Editing a minibinder against a DUF218 protein

The target, a DUF218 domain-containing protein from Candidatus Nealsonbacteria (possibly just one domain of it): MLKKLKLLFECFFNWPFCCSIKPEGKVEDADVIIAPSFGQGKNDPGFSNVDIAGYIFIALMELKNLPLILQWEVESVYSSFLKGLEERPTLHTIKTHHQWWKYLDTYEMLSQAKQIMEQEGWSKPVLVAHSWHLWRAKRVLEKMGINPIIPSGLNIISFDSESTQWWTRNWLFWILREIPARLIHFKRGWI

The starting design, a 64-residue minibinder: MEKLFKKIQAKIDSFPEDEREDQAELFDIVRKYYREVKDSGSSETELRNVQHFVRVVAMILMRQ

Predicted starting complex, target first:
């Protein structure tokens, strides 16, 4: 009961956005990078996913040869980065829900990422996500027994005002959808 | 940081799009700038500069 009350309190009052998730762990200890997508453009991945892919390339490429598990919007940008490289990292793409008619939500994406980690023998991911998405993504992984490394500097990943996913356009729209998303995840035992 | 910012801007302004060696140098300097901004506790202006440079790098790479 105290654990549930604490989590419920954090769901509603750990609302301070990107600021409530502090960097945690050392990127040097990681064996994989996991990056969920954020938003989507009309005919492109959208600027948020460009920022996620760019963050990985600029901030994390110092850890050369880390394998990547990317949701397909991020992967589509990152694959363009790889065209000129002689050495290519191991790349796994998560494209659809295992039930093709269902939306690829955060839980499903991270469940597939866990399965890939188990198959490959990876145990310590760096979680790269939009700062405002980070709390729920981190909690999903923790519920699965995975304690991700949270890198610094994720605040360079912006909202995309042109996203076809209206809730990813700005911080206010995000809050409106994040509240029911956290409730659903909590009720289902995903966080 | 101002020194690295000006160097990056000058390279972007003079950047020959097809020169791989110049691309690699630009990327390394952008990484250096990012690390300095990260270590200094970043102002809003410095954050916007990092975002801009990351997008420039991404756009160069996507043209390939």
């Amino acid at each position: 009961m105290l654990k549930k009350l604490k989590l419920l309190f954090e769901c509603f009052f750990n609302w301070p956005f990107c600021c409530s998730i502090k960097p945690e762990g050392k990127v040097e200890d990681a064996d994989v990078i996991i990056a969920p997508s954020f938003g989507q453009g009309k005919n492109d991945p959208g600027f948020s996913n460009v920022d996620i892919a760019g963050y990985i390339f600029i901030a994390l490429m110092e850890l050369k040869n880390l394998p990547l598990i990317l949701q397909w919007e991020v992967e589509s940008v990152y694959s363009s980065f790889l065209k000129g490289l002689e050495e290519r990292p191991t790349l796994h793409t998560i494209k659809t829900h295992h039930q093709w008619w269902k939306y690829l939500d955060t839980y499903e994406m991270l469940s597939q990422a866990k399965q890939i980690m188990e198959q490959e023998g990876w145990s310590k991911p760096v979680l790269v996500a939009h700062s405002w998405h980070l709390w729920r993504a981190k909690r999903v992984l923790e519920k699965m027994g995975i304690n991700p490394i949270i890198p610094s500097g994720l605040n360079i990943i912006s909202f995309d005002s042109e996203s076809t996913q209206w809730w990813t356009r700005n911080w206010l729209f995000w809050i409106l959808r994040e509240i029911p998303a956290r409730l659903i995840h909590f009720k289902r035992g995903w966080i | 940081m101002e020194k690295l910012f000006k160097k990056i801007q000058a390279k972007i302004d003079s950047f020959p799009e097809d020169e791989r060696e110049d691309q690699a140098e630009l990327f390394d300097i952008v990484r250096k700038y990012y690390r300095e901004v990260k270590d200094s506790g970043s102002s809003e202006t410095e954050l916007r500069n990092v975002q801009h440079f990351v997008r420039v790098v991404a756009m160069i790479l996507m043209r390939q």

The site combined a greasy helical surface, including the target's Phe47, Val50, Phe57, Ile58, Val77 and Phe81, with the acidic Asp51 and Glu62 and with loops around Gly84 and Ile156. The binder faced it with its second and third helices. All structures and binding outcomes here came from computation, and none was measured. Each trial edited the working design, meaning the best one so far.

Trial 1. Judged against the starting design, the E19D/I29L/Q51R variant had a firmer predicted hold. The binder's Gln51, on helix 3, had packed against the target's Ile156 and hydrogen-bonded to its backbone. Arginine kept this and reached Ser158 and the backbone of Asn155, as suits a long side chain rich in hydrogen-bond donors. Positions 19 and 29 made no lasting contact, so Arg51 was the likeliest contributor, though it was not tested alone. All three edits were kept.

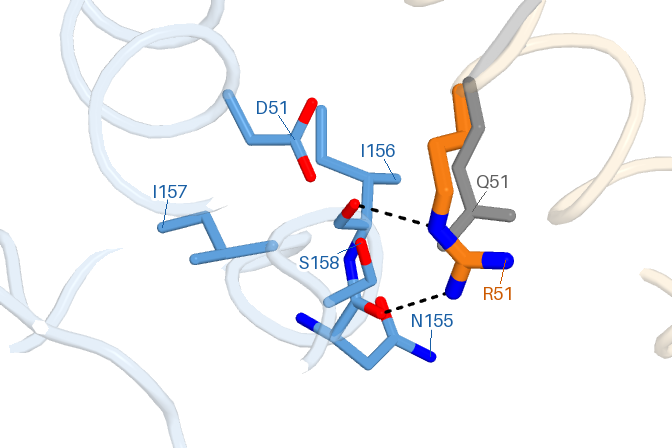
Q51R, with the old side chain in gray, the new one in orange, and target residues including Asp51, Asn155, Ile156 and Ser158 in blue. Only one of the repeated predictions is pictured each time, with dashes for its possible hydrogen bonds; the discussion ignores those that don't recur across predictions.

Trial 2. With V30I/M62L, predicted binding improved on the working design. The binder's Met62, near the end of helix 3, had only grazed the target's Val77, Ser80 and Phe81, whereas leucine settled against Pro45, Val77 and Ser80. On helix 2, Ile30 met the target's Ile58 as valine had. Snugger hydrophobic packing may have outweighed the contacts lost elsewhere. Both edits were carried forward, their shares of the gain unknown.

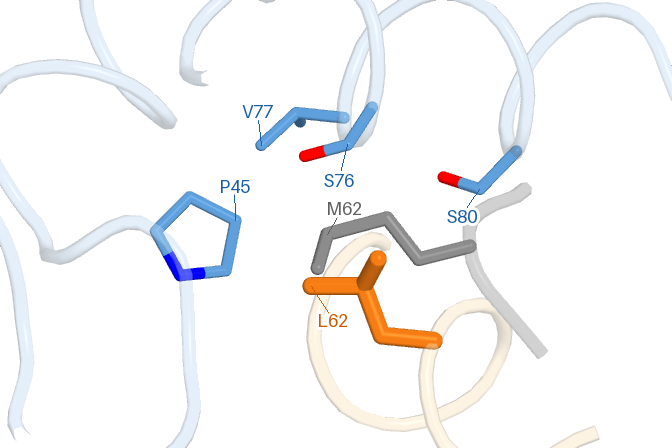
M62L beside the target's Pro45, Val77 and Ser80, with the old binder laid onto the new pose.

Trial 3. The E44L/L61F mutant's computed binding was greatly diminished. The binder's Leu61, on helix 3, had rested on the target's Ser80 and Phe81, but phenylalanine kept only Ser80, perhaps because its rigid ring fitted poorly beside Phe81. The binder's Arg20 also lost its hydrogen bond to the backbone of the target's Gly84. Position 44 had no regular contact either way, but could not be cleared of blame. Neither edit was kept.

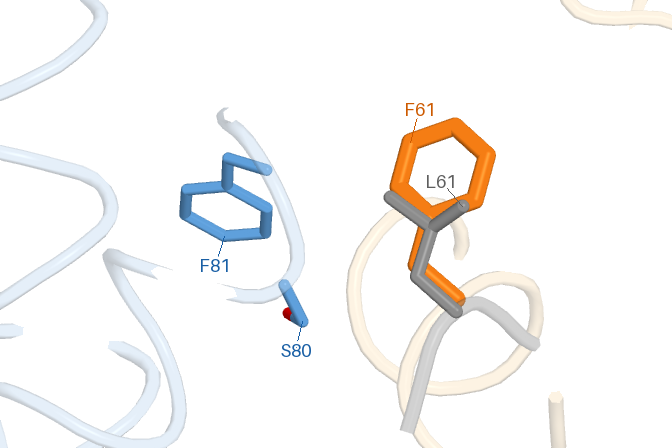
L61F with the target's Ser80 and Phe81.

Trial 4. The A58L variant's engagement with the target was predicted to fade sharply. The binder's Ala58, on helix 3, had tucked its methyl group against the target's Val50 and Phe81. With leucine, the complex could not be modelled with confidence. There was probably too little room for the larger side chain, and alanine stayed.

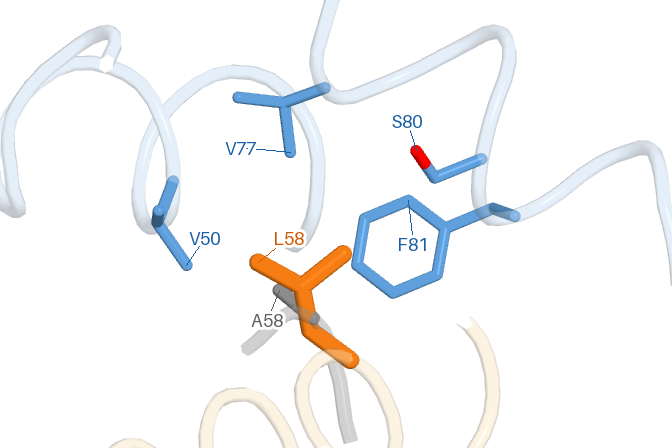
A58L among the target's Val50, Val77, Ser80 and Phe81.

Trial 5. The call for R55E was that predicted binding went far down. The binder's Arg55, on helix 3, had lain against the target's Phe47 and Val50, formed a salt bridge with Asp51 and hydrogen-bonded to Ser158. Glutamate held none of these, and the binder shifted. A shorter, negative side chain was presumably both repelled by Asp51 and less able to cover the greasy surface. The edit was dropped.

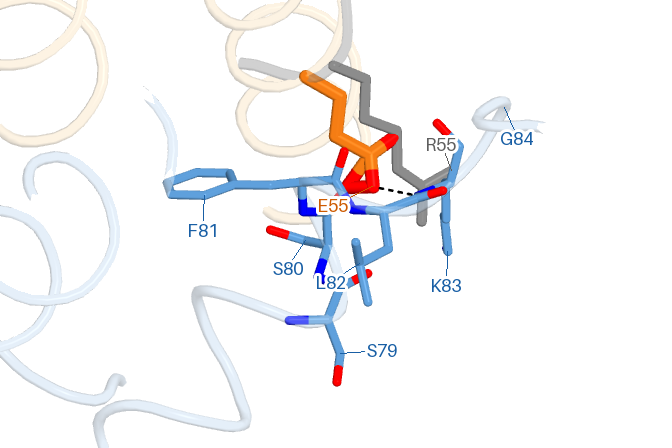
R55E near the target's Ser80, Phe81 and Gly84, with the old binder laid onto the new pose.

Trial 6. The A58V variant was modelled as a much weaker binder than the working design. Valine still touched the target's Val50 and Phe81, but the pose moved, parting the binder's Phe27, Met59 and Leu62 from the target's Phe81, Phe47 and Val77, respectively. Even this modest extra bulk seemed to wedge the surfaces apart, and valine also suits helices less well than alanine. Ala58 remained.

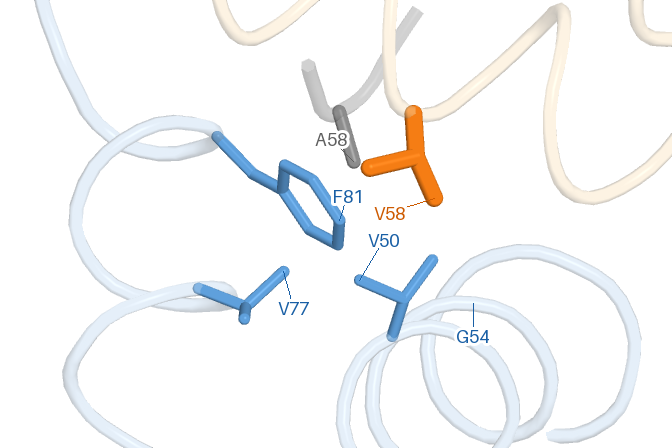
A58V with the target's Val50, Gly54, Val77 and Phe81.

Trial 7. Next to the working design, Q23L/R51K/V54I had a far looser predicted hold. The binder's Arg51 had been bonding to the target's Asp51 and the backbone of Ile156. Its Gln23 had only brushed the target's Gly84, and its Val54 had lightly touched Val50, Gly54, Ile58 and Phe81. The variant gave no reliable pose, so the loss could not be traced to any one edit, and the set was discarded.

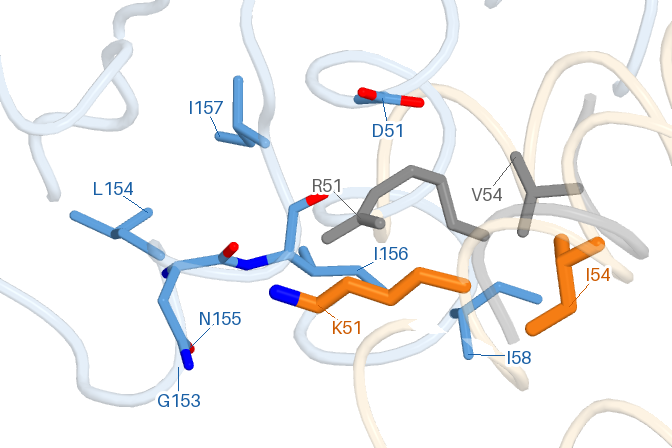
R51K and V54I near the target's Asp51, Ile58, Asn155 and Ile156, with the variant laid onto the earlier design's pose.

Trial 8. The mutation P16L improved predicted binding. Neither proline nor leucine at this binder loop position made steady contact with the target. Nearby, the binder's Gln23 gained a hydrogen bond to the backbone of the target's Phe81, while Arg20 let go of Gly84; farther off, Arg55 lost its bond to the target's Ser158. Removing proline may have relaxed the loop, but the contacts did not explain the gain. Leu16 joined the working design.

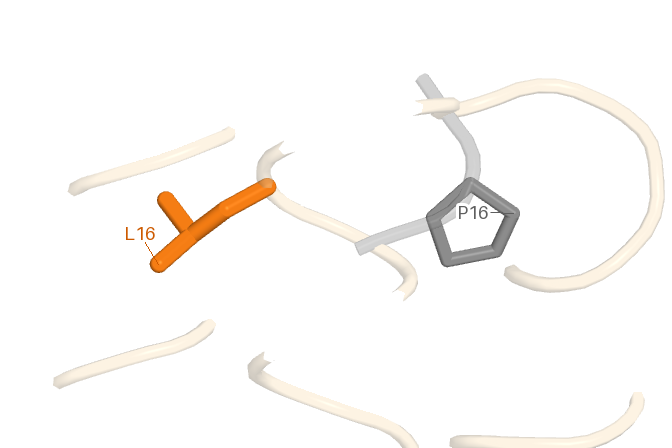
P16L, with the old binder laid onto the new pose and no target residue close enough to draw.

Trial 9. In the R51Y/A58M/L61T mutant, computed binding was severely diminished, and no trustworthy pose emerged. These helix 3 edits replaced the arginine that bonded to the target's Asn155 and Ile156, the alanine against Val50 and Phe81, and the leucine on Ser80 and Phe81. Methionine at 58 fitted the earlier suspicion of crowding, though any of the three could have hurt. None was retained.

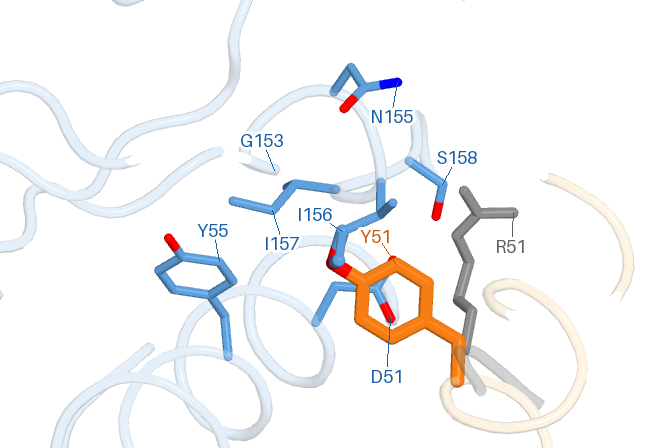
R51Y near the target's Asp51, Tyr55, Asn155, Ile156 and Ser158.

Trial 10. Engagement by the Y34L/A58I/L62Q variant was expected to fade steeply. The binder's Tyr34, on helix 2, had covered the target's Ile58, Ala59 and Ile156, and its Leu62 had met Pro45, Val77 and Ser80. The edits removed a ring, enlarged position 58 again and put a polar group on a largely greasy patch. With no dependable pose to separate these possible causes, all three were set aside.

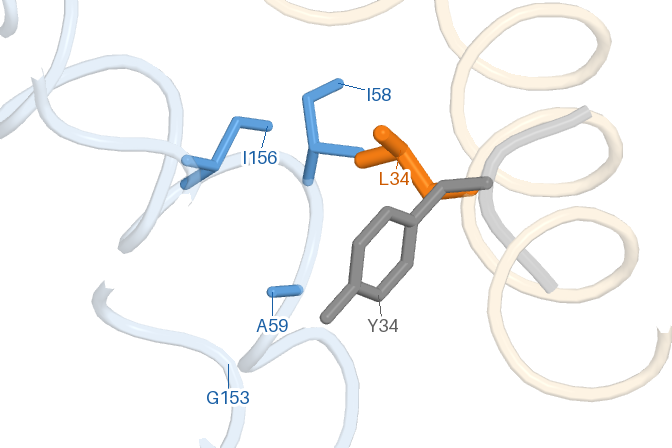
Y34L near the target's Ile58, Ala59 and Ile156, with the variant laid onto the earlier design's pose.

Trial 11. For I30V/M59F, the computed call was binding far down. The binder's Met59, on helix 3, had leaned on the target's Phe47, but phenylalanine found no stable partner, and the binder's Arg51 stopped packing on the target's Ile156. Val30 still reached the target's Ile58. The loss of methionine's flexible fit was the more visible change, although the smaller valine may also have mattered. Ile30 and Met59 stayed.

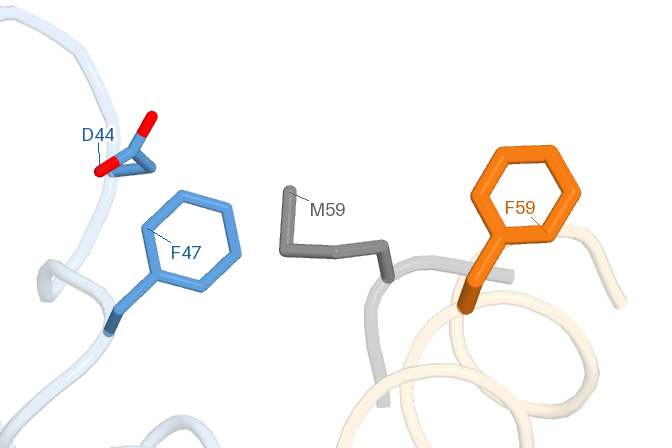
M59F with the target's Asp44 and Phe47.

Trial 12. The Q23L variant was predicted to be a stronger binder than the working design. Leucine, on helix 2, gave up glutamine's hydrogen bond to the backbone of the target's Phe81 but stayed against Gly84. The binder's Arg20 returned to Gly84, and its Arg35 formed a salt bridge with the target's Glu62. A nonpolar side chain may have sat better on the exposed glycine. The edit was adopted, and its result suggested that it had not caused the loss in trial 7.

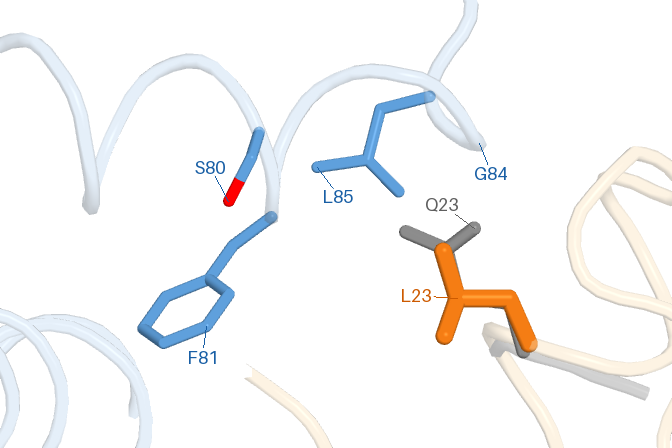
Q23L beside the target's Ser80, Phe81, Gly84 and Leu85.

Trial 13. Compared with the working design, the R48K/R51K variant's modelled hold was looser. The binder's Lys51 still packed on the target's Asp51 and Ile156 and hydrogen-bonded to Ser158, but lacked arginine's bonds to the backbone of Asn155 and Ile156. Position 48, also on helix 3, had no persistent contact before or after. The lost backbone bonds seemed the likelier cause, and both arginines were kept.

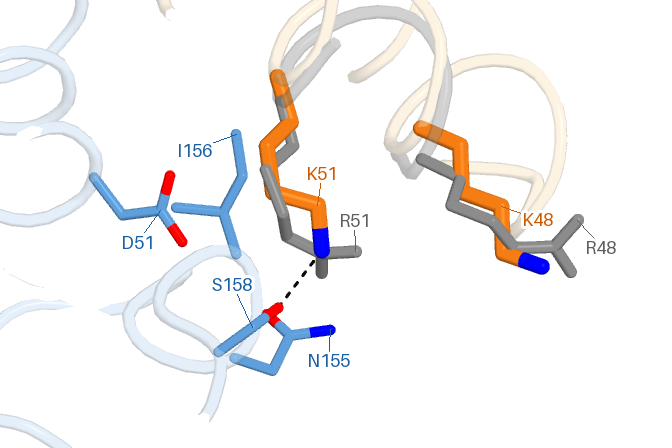
R51K and R48K with the target's Asp51, Asn155, Ile156 and Ser158.

Trial 14. The mutations R35L/R51S weakened predicted binding. Leucine at 35, on helix 2, could not make the salt bridge to the target's Glu62. Serine at 51 only skimmed the target's Asp51 and Ile156, apparently too short to bond to the loop backbone. The binder's Arg55 regained its bond to the target's Ser158, yet the variant still fell short, and both edits were dropped.

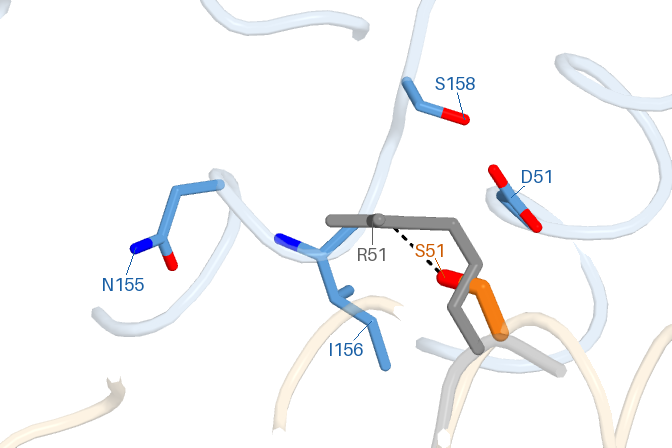
R51S with the target's Asp51, Asn155, Ile156 and Ser158.

Trial 15. Mutant F27Q/Y34F/A58G had greatly diminished predicted binding and no credible pose. The binder's Phe27, on helix 2, had spanned the target's Phe57, Ile58 and Phe81, a greasy cluster ill suited to glutamine. Its Tyr34, lying on Ile58 and Ala59, lost a hydroxyl, while glycine at 58 removed the methyl facing Val50 and Phe81 and may have loosened the helix. The effects could not be separated, and none of the edits was kept.

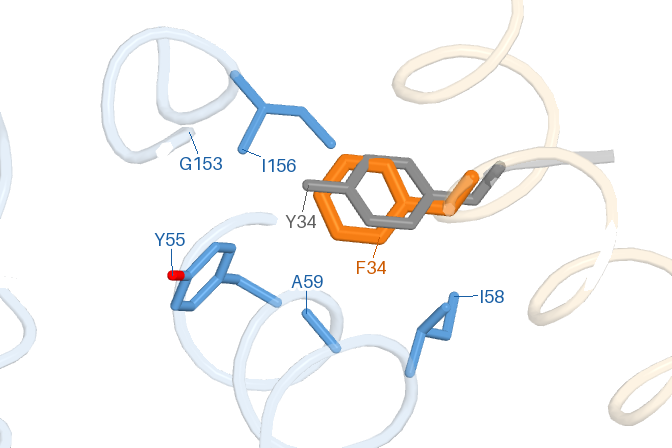
Y34F near the target's Tyr55, Ile58, Ala59 and Ile156.

Trial 16. The Y34M variant's engagement was computed to fade markedly. Methionine still reached the target's Ile58 but no longer Ala59, and the binder's Arg20 slipped off the target's Gly84. Tyrosine's broad ring probably covered this patch better than a slender chain could. Whether its hydroxyl mattered stayed open, since phenylalanine had been tried only alongside other edits. Tyr34 remained.

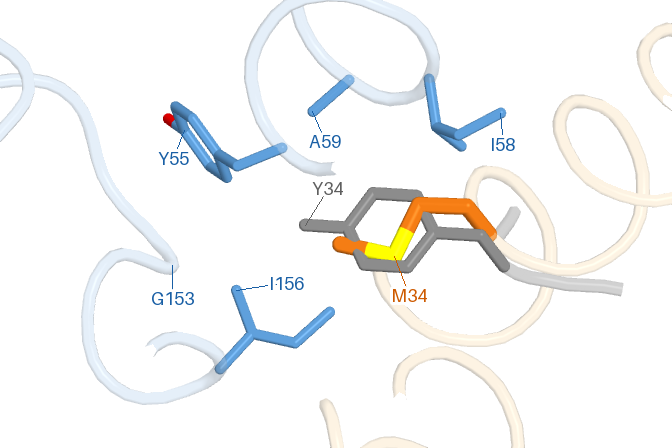
Y34M near the target's Tyr55, Ile58, Ala59 and Ile156.

Trial 17. The prediction for L47K had binding sharply down. The binder's Leu47, on helix 3, had only just touched the target's Asn155 and Ile156, and lysine packed on Asn155 alone. Elsewhere, the binder's Arg20 and Phe27 lost their contacts with the target's Gly84 and Ile58, respectively. So light a contact hardly explained so large a drop; perhaps leucine also supported the binder's own fold. The edit was discarded.

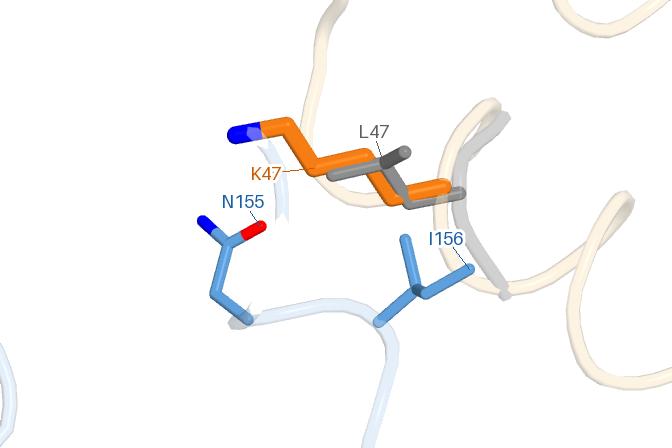
L47K beside the target's Asn155 and Ile156.

Trial 18. The R51K variant came out as a weaker predicted binder than the working design. As in trial 13, lysine bonded to the target's Ser158 in place of the Asn155 and Ile156 backbone, and this time the binder's Phe27 also left the target's Ile58. Tested alone, the swap suggested that positive charge was not enough, and that arginine's branched tip was what gripped the loop. Arg51 stayed.

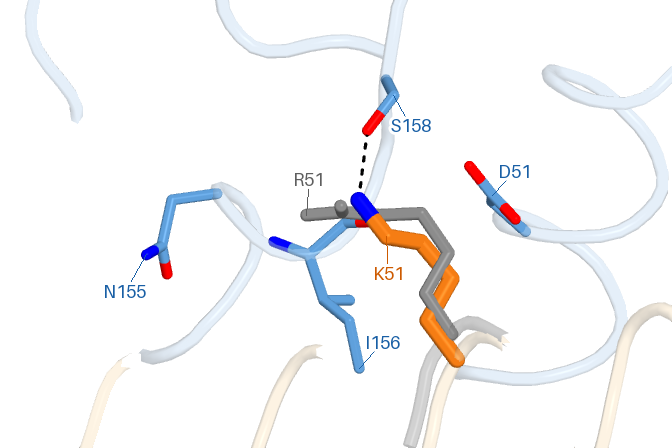
R51K with the target's Asp51, Asn155, Ile156 and Ser158.

The best design overall came from trial 12 and carried P16L/E19D/Q23L/I29L/V30I/Q51R/M62L. It was predicted to bind far better than the starting design, with a confidently modelled interface.

Its sequence: MEKLFKKIQAKIDSFLEDDREDLAELFDLIRKYYREVKDSGSSETELRNVRHFVRVVAMILLRQ

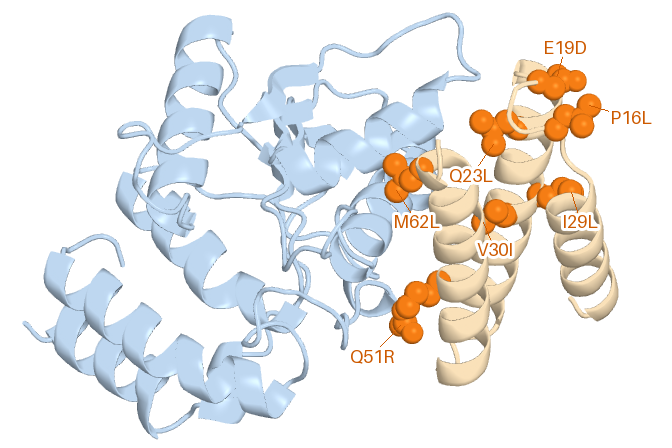
The whole final complex, with the target in pale blue, the binder in pale orange and side chains that differ from the start as orange spheres.

The predictions favored a close hydrophobic fit flanked by arginines. On the binder's helix 3, that meant alanine at 58 against the target's Val50 and Phe81, arginine at 55 to pair with Asp51 and cover Phe47, and arginine at 51 to bond to the backbone of Asn155 and Ile156. On helix 2, they favored tyrosine at 34 over the target's Ile58 and Ala59, and leucine at 23 against Gly84. Leucine was also preferred at 16 and 47, for reasons the contacts left unclear.

Support for the rest of the interface came only from combined edits. There the predictions leaned toward the binder's Phe27 and Ile30 on the greasy patch around the target's Ile58, Met59 on Phe47, Leu61 on Phe81, Leu62 on Pro45 and Val77, and Arg35 opposite Glu62.

The predictions argued most clearly against anything larger than alanine at the binder's position 58, a negative charge at 55, methionine at 34, and lysine at 47 or 51. More tentatively, they disfavored phenylalanine at 59 or 61 and polar replacements for the residues lying on the target's greasy surface.